# Design review: a heavy and light chain pair against a DUF2087 domain protein

## The target and its site

The target is a DUF2087 domain-containing protein from Alphaproteobacteria, and the sequence used here may be only one domain of it. DUF marks a domain family named before its function was known.

Target sequence: MLGMQDKTIDNALLALRKQIIRAGGKGLNHVEVLLRQRGVDMPRVMPPKRQDAAKRGHMRLLVLEALIDGPKPLTGIAEYVSARRPEIDYSVAYTRCGQCLAKLRNAGRVRREGRMWRNRR

The binder is an antibody Fv, a heavy and a light variable domain. Residues are numbered sequentially along each chain.

Starting design: VH: EVQLLESGGGLVQPGGSLRLSCAASGFTSDILLMGWVRQAPGKGLEWVSSIWRDSGITYYADSVKGRFTISRDNSKNTLYLQMNSLRAEDTAVYYCAKISVQGGKRAFDYWGQGTLVTVSS VL: DIQMTQSPSSLSASVGDRVTITCRASQYISSKLNWYQQKPGKAPKLLIYSASSLQSGVPSRFSGSGSGTDFTLTISSLQPEDFATYYCQQGYTNYFTFGQGTKVEIK

This is the structural model for those sequences.
């Protein structure tokens, strides 16, 4: 009933739609117009898996990066992390930055003066 | 009672400047992210600019970048928008807003009443 | 920038009707989608955050759903005070964007 070329075309359009949705590319509207004109159902696209960018190793790098242009309070370091990685909630950034700074201080990489943290190096 | 109170709107000629202020009061905790949203007469909402509390990181919509400068004075709980090189298309009601960045929101959860800026010859 | 497209642009409805408004993002935004209500001469009011979570003080007849790129605001039984303009807004990036709005009018 359905030709192999029609099914191949529809599957290619659905694959392109999925790719654009997951990667954030251009042309989603055009692809969906074509699918609608062809009478193809457009399923919900599941989001891609995301690595947790707040892993402790990555957190150390982000915290040190935040201090490159000068000292900051913990709140400012957490803002930098949340701004650099919008997927990391501020409350998570705050807790993880605090834990990270304590470890960096114990290792001699940062120091604290009052509320301000600074890179020793 | 939580309040955001804008001031500084008015009539200005093209090429002119205005400075908007927004006084925040009644908040029980520090406001982490604040911003400006504008609405031209009969039109929709347009985000203009945002500023973080402690890091000083700022963001601007392309339509205002290079002409507008957002700033804040945390000791006065006051947000500012310096608007230079004003154009007719900048005519709008300007809202001050708190932007929640906790609990997964990233939403404009408190708004001022707005202040009208009219740019006409 | 992430474009947010609302449908319909306007609608007419009667008190008691079920109203559905859709919002589509030009790219993946997870569940970082918020809904606002605005009445003439007033500031917008946050209704729904994170696609489906009801803001404090908002009546339970409002609900939101969706994830990824396609989102829906539903008013289960329209009340006289619900005639307003509704906006979606993505919070996925630091460059926030709003939909163009959907005006809900009395039929």
């Amino acid at each position: 009933m359905l030709g192999m070329q029609d099914k191949t075309i529809d599957n290619a359009l659905l694959a392109l739609r999925k790719q654009i949705i997951r990667a954030g590319g251009k042309g989603l509207n055009h692809v969906e117009v074509l699918l609608r004109q062809r009478g193809v159902d457009m399923p919900r696209v599941m989001p891609p898996k995301r690595q947790d960018a707040a892993k402790r190793g990555h957190m150390r790098l982000l915290v040190l990066e935040a201090l490159i242009d000068g000292p900051k309070p913990l709140t400012g370091i957490a803002e930098y992390v949340s701004a650099r990685r919008p997927e990391i909630d501020y409350s998570v950034a705050y807790t993880r930055c605090g834990q990270c700074l304590a470890k960096l201080r114990n290792a001699g990489r940062v120091r604290r003066e009052g509320r301000m943290w600074r890179n020793r190096r | 009672e939580v309040q955001l109170l804008e001031s500084g709107g008015g009539l200005v000629q093209p090429g002119g400047s205005l400075r908007l202020s927004c006084a925040a009061s009644g908040f029980t905790s520090d406001i982490l992210l604040m911003g400006w949203v504008r609405q031209a007469p009969g039109k929709g909402l347009e985000w203009v600019s945002s500023i973080w509390r402690d890091s000083g990181i700022t963001y601007y919509a392309d339509s205002v970048k290079g002409r507008f400068t957002i700033s804040r004075d945390n000791s006065k709980n006051t947000l500012y928008l310096q608007m230079n090189s004003l154009r007719a298309e900048d005519t709008a009601v300007y809202y001050c807003a708190k932007i929640s960045v906790q609990g997964g929101k990233r939403a404009f959860d408190y708004w001022g009443q707005g202040t009208l800026v009219t740019v006409s010859s | 920038d992430i474009q947010m497209t609302q449908s319909p642009s306007s609608l007419s409805a009667s008190v008691g009707d079920r109203v559905t408004i859709t919002c589509r993002a030009s790219q993946y935004i997870s569940s970082k989608l918020n809904w606002y209500q605005q009445k003439p001469g007033k500031a917008p009011k946050l209704l729904i955050y994170s696609a489906s979570s009801l803001q404090s003080g908002v009546p339970s007849r409002f609900s939101g759903s969706g994830s990824g790129t396609d989102f829906t605001l539903t008013i289960s039984s329209l009340q006289p005070e619900d005639f307003a303009t509704y906006y979606c807004q993505q919070g996925y990036t630091n460059y926030f964007t709003f939909g163009q709005g959907t005006k809900v009018e009395i039929k």

Everything here, structures and binding outcomes alike, is computed rather than measured in a laboratory.

The site combines helix and loop. One target helix offers E79, Y80, S82 and A83, with P73, T75 and G76 nearby. Beyond it, P86 and D89 lie in a loop that leads to Y90 and S91. A further patch, around I21 to K26 and P47, faces the light chain. The surface is therefore mixed: small and greasy at A83, aromatic at Y80 and Y90, acidic at E79 and D89.

In the starting design, heavy CDR-H2 covers the E79 to A83 helix, heavy CDR-H3 runs along D89 to S91, and the light chain reaches the outer patch. This is the first working design.

## Heavy CDR-H1 and CDR-H3 around Y90

The first edit is heavy D30N, in CDR-H1. D30 has no steady contact with the target. The mutant is a better predicted binder, and N30 joins the working design. N30 makes no steady contact either, and a few light-chain contacts near target I21 disappear. The edit removes a negative charge, but the contacts do not explain the gain.

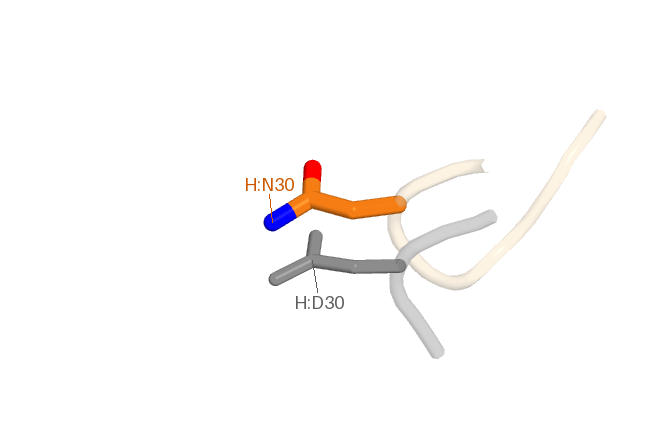
Heavy D30N, with the old side chain in gray and the new one in orange; no target residue, which would be blue, is close enough to be drawn. Here and below, any dashes link polar atoms that lie close in one sampled model; a bond that most other predictions lack is treated as absent in the text.

Next comes heavy Q102Y, in CDR-H3. Q102 lies against the target's Y90 and hydrogen-bonds to its S91. This mutant is a poorer predicted binder, so Q102 stays. Y102 still rests on Y90, but the bond to S91 is gone, and so is the backbone-to-backbone hydrogen bond between neighboring heavy V101 and Y90. Tyrosine is aromatic enough for Y90, yet its bulk probably costs the loop some of its polar fit.

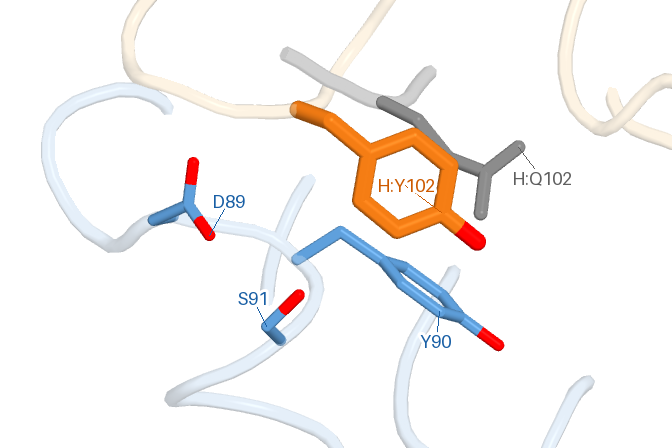
Heavy Q102Y beside target residues D89, Y90 and S91.

Heavy L32P returns to CDR-H1, where L32 sets a greasy side chain against the target's Y90. The edit makes a far poorer predicted binder and is dropped. P32 leaves Y90 and only grazes E79. Heavy D54 gains a contact with P73, but heavy W52 loses A83, and both V101's backbone bond and Q102's packing at Y90 vanish. Proline is smaller than leucine and stiffens the backbone, which may explain why the damage spreads beyond one side chain.

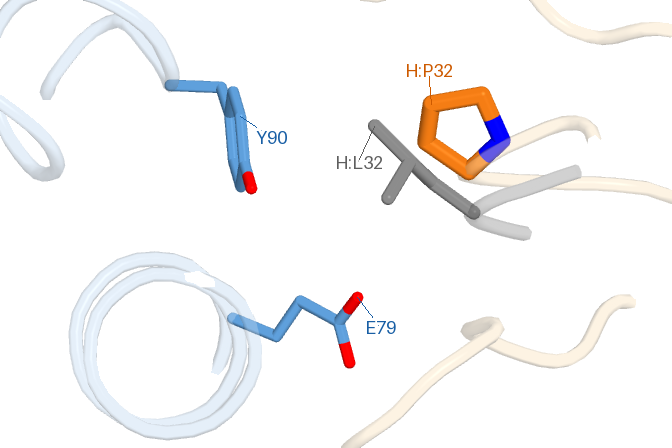
Heavy L32P beside target residues E79 and Y90.

## Heavy CDR-H2 along the E79 to A83 helix

Heavy R53H sits in CDR-H2, where R53 has only a marginal contact with the target's E79. The mutant is a far poorer predicted binder, and R53 is kept. H53 lies about as close to E79 as the arginine did. Elsewhere, heavy Y59 gains a hydrogen bond to the backbone of A83 and light Y28 gains packing on I21, while heavy Q102 loses S91. Arginine carries a full positive charge and histidine is mostly neutral at ordinary pH, so a weaker attraction to acidic E79 is a plausible cause, though the contacts alone show little.

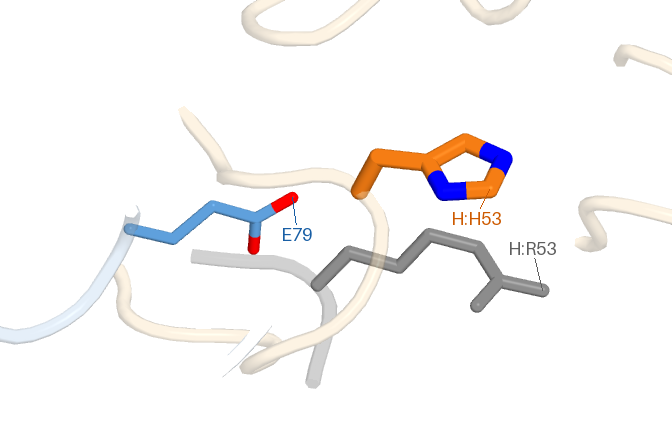
Heavy R53H beside target residue E79.

Heavy I57F is in the same loop. I57 fits against the target's Y80 and A83. With phenylalanine there, the design is a far poorer predicted binder, and the working design is unchanged. F57 holds on to Y80 but loses A83. The larger, flat ring probably fits less well than isoleucine where an aromatic residue and a tiny alanine must be covered together.

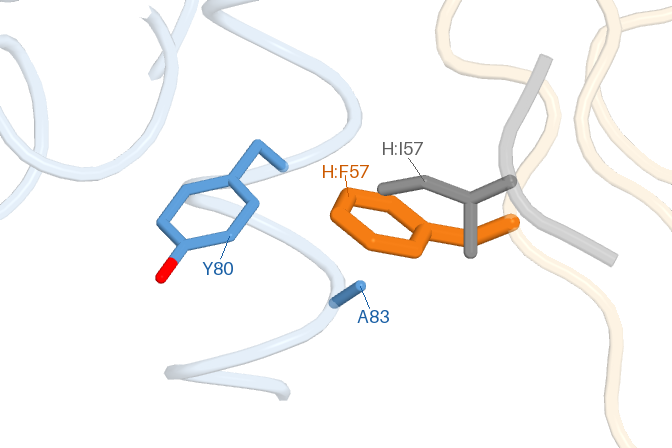
Heavy I57F beside target residues Y80 and A83.

Heavy W52N changes the broadest side chain in the loop. W52 spans the target's E79, S82, A83 and Y90. The result is a far poorer predicted binder, and W52 remains. The model no longer settles on a trustworthy placement for this mutant, so no new contacts can be read from it. Asparagine is small and polar, and it likely cannot replace the wide aromatic surface that bridges the helix and Y90.

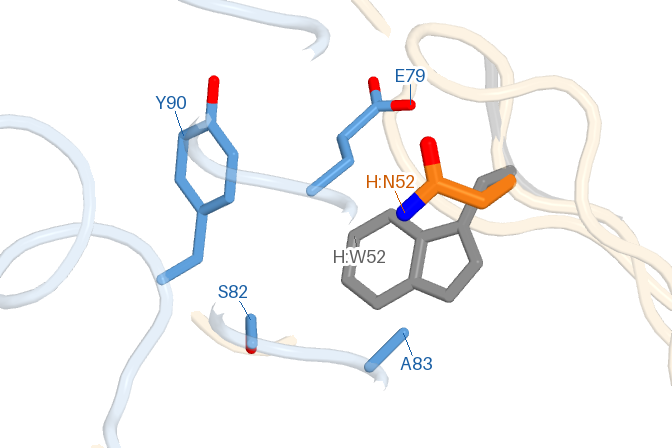
Heavy W52N, laid onto the earlier design's pose, beside target residues E79, S82, A83 and Y90.

## Heavy CDR-H3 at D89 and P86, and light CDR-L1 at P47

Heavy G104L moves to the far part of CDR-H3, where G104 gives a backbone hydrogen bond to the target's D89. The mutant is a poorer predicted binder, and the glycine stays. L104 keeps that backbone bond and adds side-chain packing on D89, while light N94 loses its contact with P86. A greasy side chain beside a charged aspartate is a poor chemical match, which may be why the extra contact brings no predicted benefit.

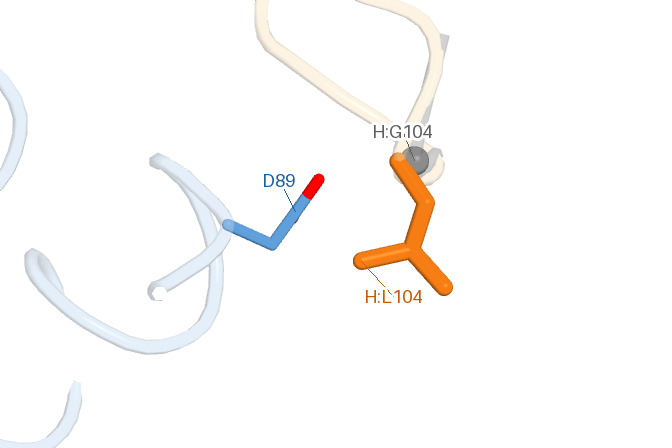
Heavy G104L beside target residue D89, with the old binder laid onto the new pose.

Light Y28W lies in CDR-L1, where Y28 rests on the target's P47. It gives a far poorer predicted binder, and Y28 is retained. The whole pose shifts: W28 now lies against the target's T75 and Y94, heavy I57 loses A83 and light N94 loses P86. Tryptophan's extra bulk probably does not fit in the tyrosine's place.

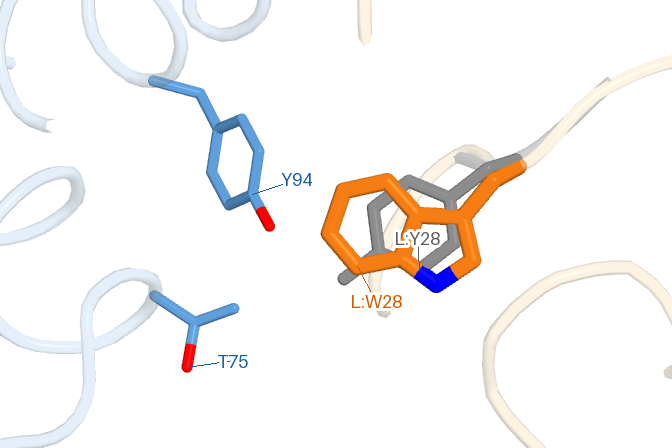
Light Y28W beside target residues T75 and Y94, with the old binder laid onto the new pose.

Heavy R106N is back in CDR-H3. R106 comes only just within reach of the target's P86. This mutant too is a far poorer predicted binder, and the edit goes no further. N106 has no steady contact. Light K32 gains a salt bridge with D89, but W52 loses A83, V101 loses its backbone bond to Y90, and Q102 no longer packs there. Asparagine is shorter and uncharged, so the loop may miss the arginine's length or charge.

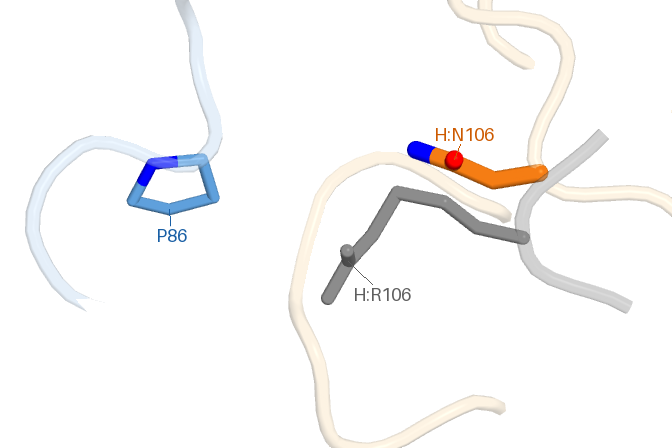
Heavy R106N beside target residue P86.

Heavy R106M tests the same position, with the same slight contact at P86 to begin from. It is again a far poorer predicted binder, and R106 stays. No reliable placement emerges, so the contacts cannot say why. Methionine is long but uncharged, so together the two edits hint that the positive charge matters more than length alone.

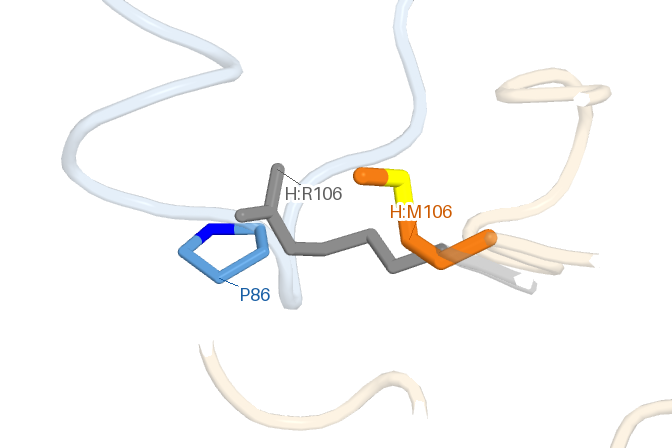
Heavy R106M beside target residue P86.

## Heavy D54 at T75, and heavy V101 at Y90

Heavy D54E returns to CDR-H2. D54 hydrogen-bonds to the target's T75, and its backbone bonds to E79, although its negative charge sits close to that glutamate. The longer acid makes a poorer predicted binder and is set aside. E54 keeps the backbone bond and gains packing on P73 and G76, but loses T75, while V101 loses its packing on Y90. The charge is the same, so the added length is the likelier problem.

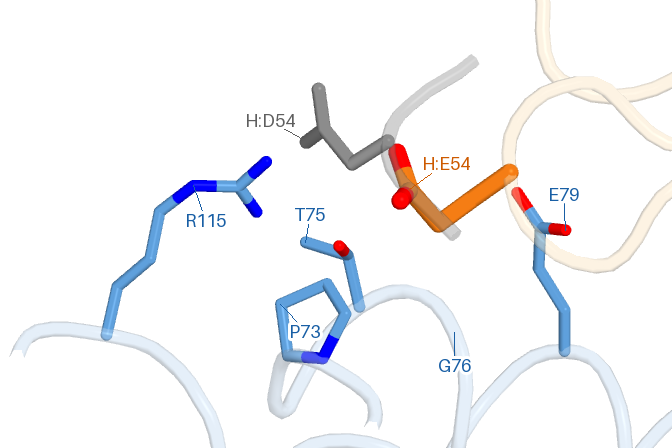
Heavy D54E beside target residues P73, T75, G76, E79 and R115.

Heavy V101T is in CDR-H3, where V101 both packs on the target's Y90 and pairs with it backbone to backbone. The mutant is a poorer predicted binder, and V101 stands. T101 only skims D89 and Y90, and the backbone bond is lost. Q102 loses both Y90 and S91, and light N94 loses P86; the one gain is heavy S55 against G76. Threonine is close to valine in size but more polar, which probably suits the aromatic face of Y90 less well.

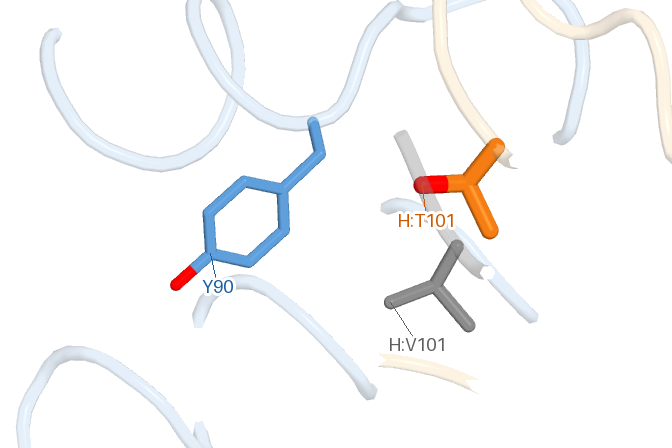
Heavy V101T beside target residue Y90.

Heavy V101G alters the same residue, starting from the same two contacts with Y90. It is a far poorer predicted binder, and the working design holds. G101 has little more than a glancing contact with Y90, and Q102 again loses Y90 and S91. Glycine has no side chain to cover the ring, which likely explains much of the loss.

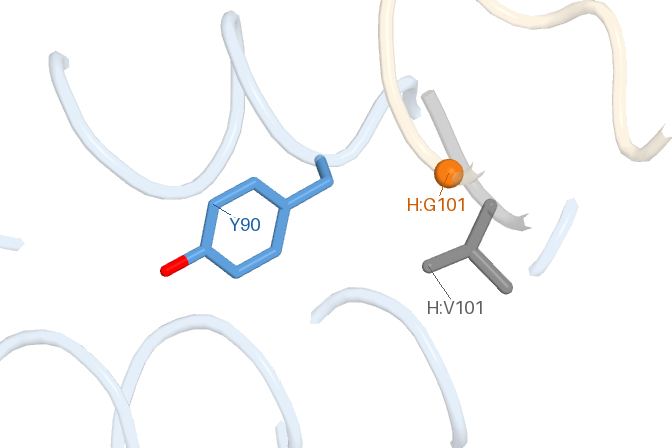
Heavy V101G beside target residue Y90.

## Light CDR-L3 near P86, heavy G104 and heavy Y59

Light T93G falls in CDR-L3, where T93 has no steady contact with the target. The mutant is a better predicted binder, and G93 enters the working design. G93 just reaches P86, while heavy W52 loses A83. Glycine is smaller and more flexible, which may let the loop settle more easily, but the contacts do not account for the gain.

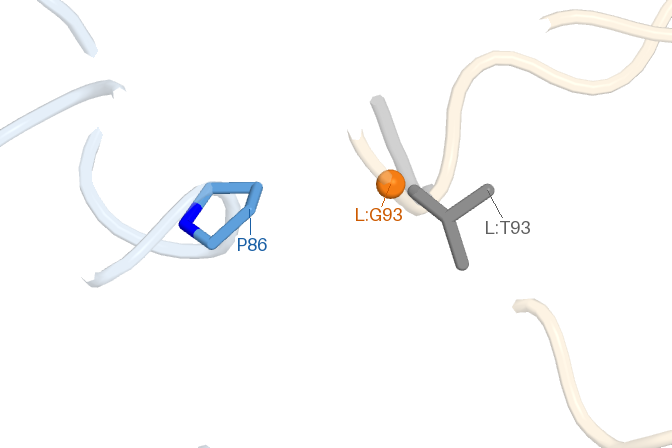
Light T93G beside target residue P86.

Heavy G104S revisits the glycine whose backbone bonds to the target's D89. Serine here makes a poorer predicted binder, and G104 is kept. The S104 side chain hydrogen-bonds to the backbone of I88 and D89, and the R106 side chain gains a bond to the backbone of S82. Against that, V101 loses its backbone bond to Y90, and Q102 loses both Y90 and S91. Even a small added side chain seems to disturb the loop's hold on Y90.

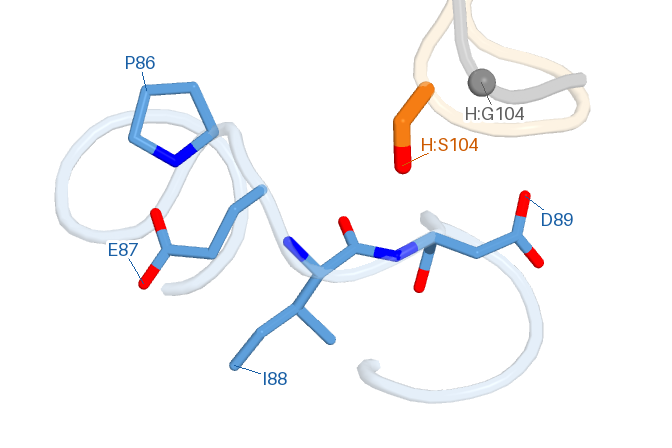
Heavy G104S beside target residues P86, E87, I88 and D89.

Heavy Y59F is at the end of CDR-H2, where Y59 only brushes the target's A83. The mutant is a better predicted binder, and F59 is carried forward. The pose shifts, and F59 now packs firmly on A83. Heavy D62 forms a salt bridge with K26, and light Y92 settles against R22 and G24. Losing the polar hydroxyl probably suits the greasy alanine, though the shift makes it hard to separate that from the new contacts elsewhere.

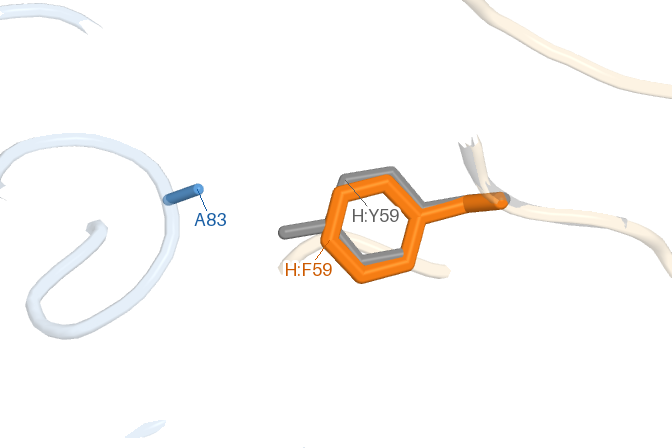
Heavy Y59F beside target residue A83, with the old binder laid onto the new pose.

## The final design and what this target wants

The overall best is the working design as it now stands, D30N+Y59F in the heavy chain and T93G in the light. It is a far better predicted binder than the starting design.

Final design: VH: EVQLLESGGGLVQPGGSLRLSCAASGFTSNILLMGWVRQAPGKGLEWVSSIWRDSGITFYADSVKGRFTISRDNSKNTLYLQMNSLRAEDTAVYYCAKISVQGGKRAFDYWGQGTLVTVSS VL: DIQMTQSPSSLSASVGDRVTITCRASQYISSKLNWYQQKPGKAPKLLIYSASSLQSGVPSRFSGSGSGTDFTLTISSLQPEDFATYYCQQGYGNYFTFGQGTKVEIK

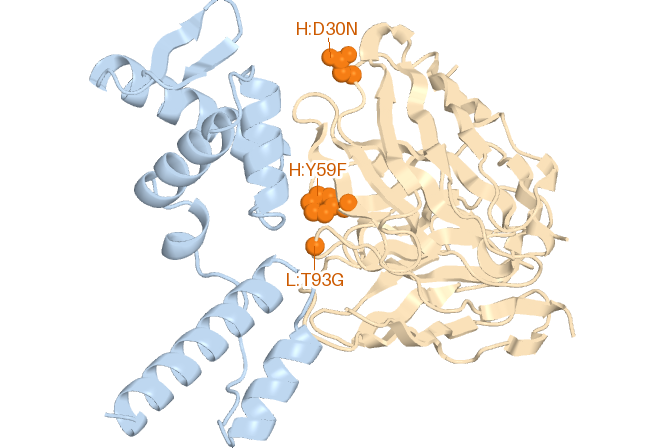
The whole final complex, with the target pale blue, the binder pale orange, and the side chains that differ from the start shown as orange spheres.

The predictions favor a heavy chain that grips both the E79 to A83 helix and Y90. At Y90 they favor greasy side chains at heavy 32 and 101, with glutamine at 102 to reach S91 as well. Proline at 32, and threonine or glycine at 101, are best avoided. Along the helix they favor a broad aromatic at heavy 52, isoleucine at 57 for Y80 and A83, and phenylalanine at 59 for A83. Aspartate suits heavy 54, where glutamate gives up T75.

Near D89, heavy 104 is best left as glycine, since both a greasy and a small polar replacement score poorer in prediction. Arginine is favored at heavy 53 and 106 despite slight contacts, and its charge is the likely but unproven reason. On the light chain, tyrosine at 28 suits P47 better than tryptophan does. The gains from heavy N30 and light G93 are worth keeping, but their cause is unclear, so they make weak general rules.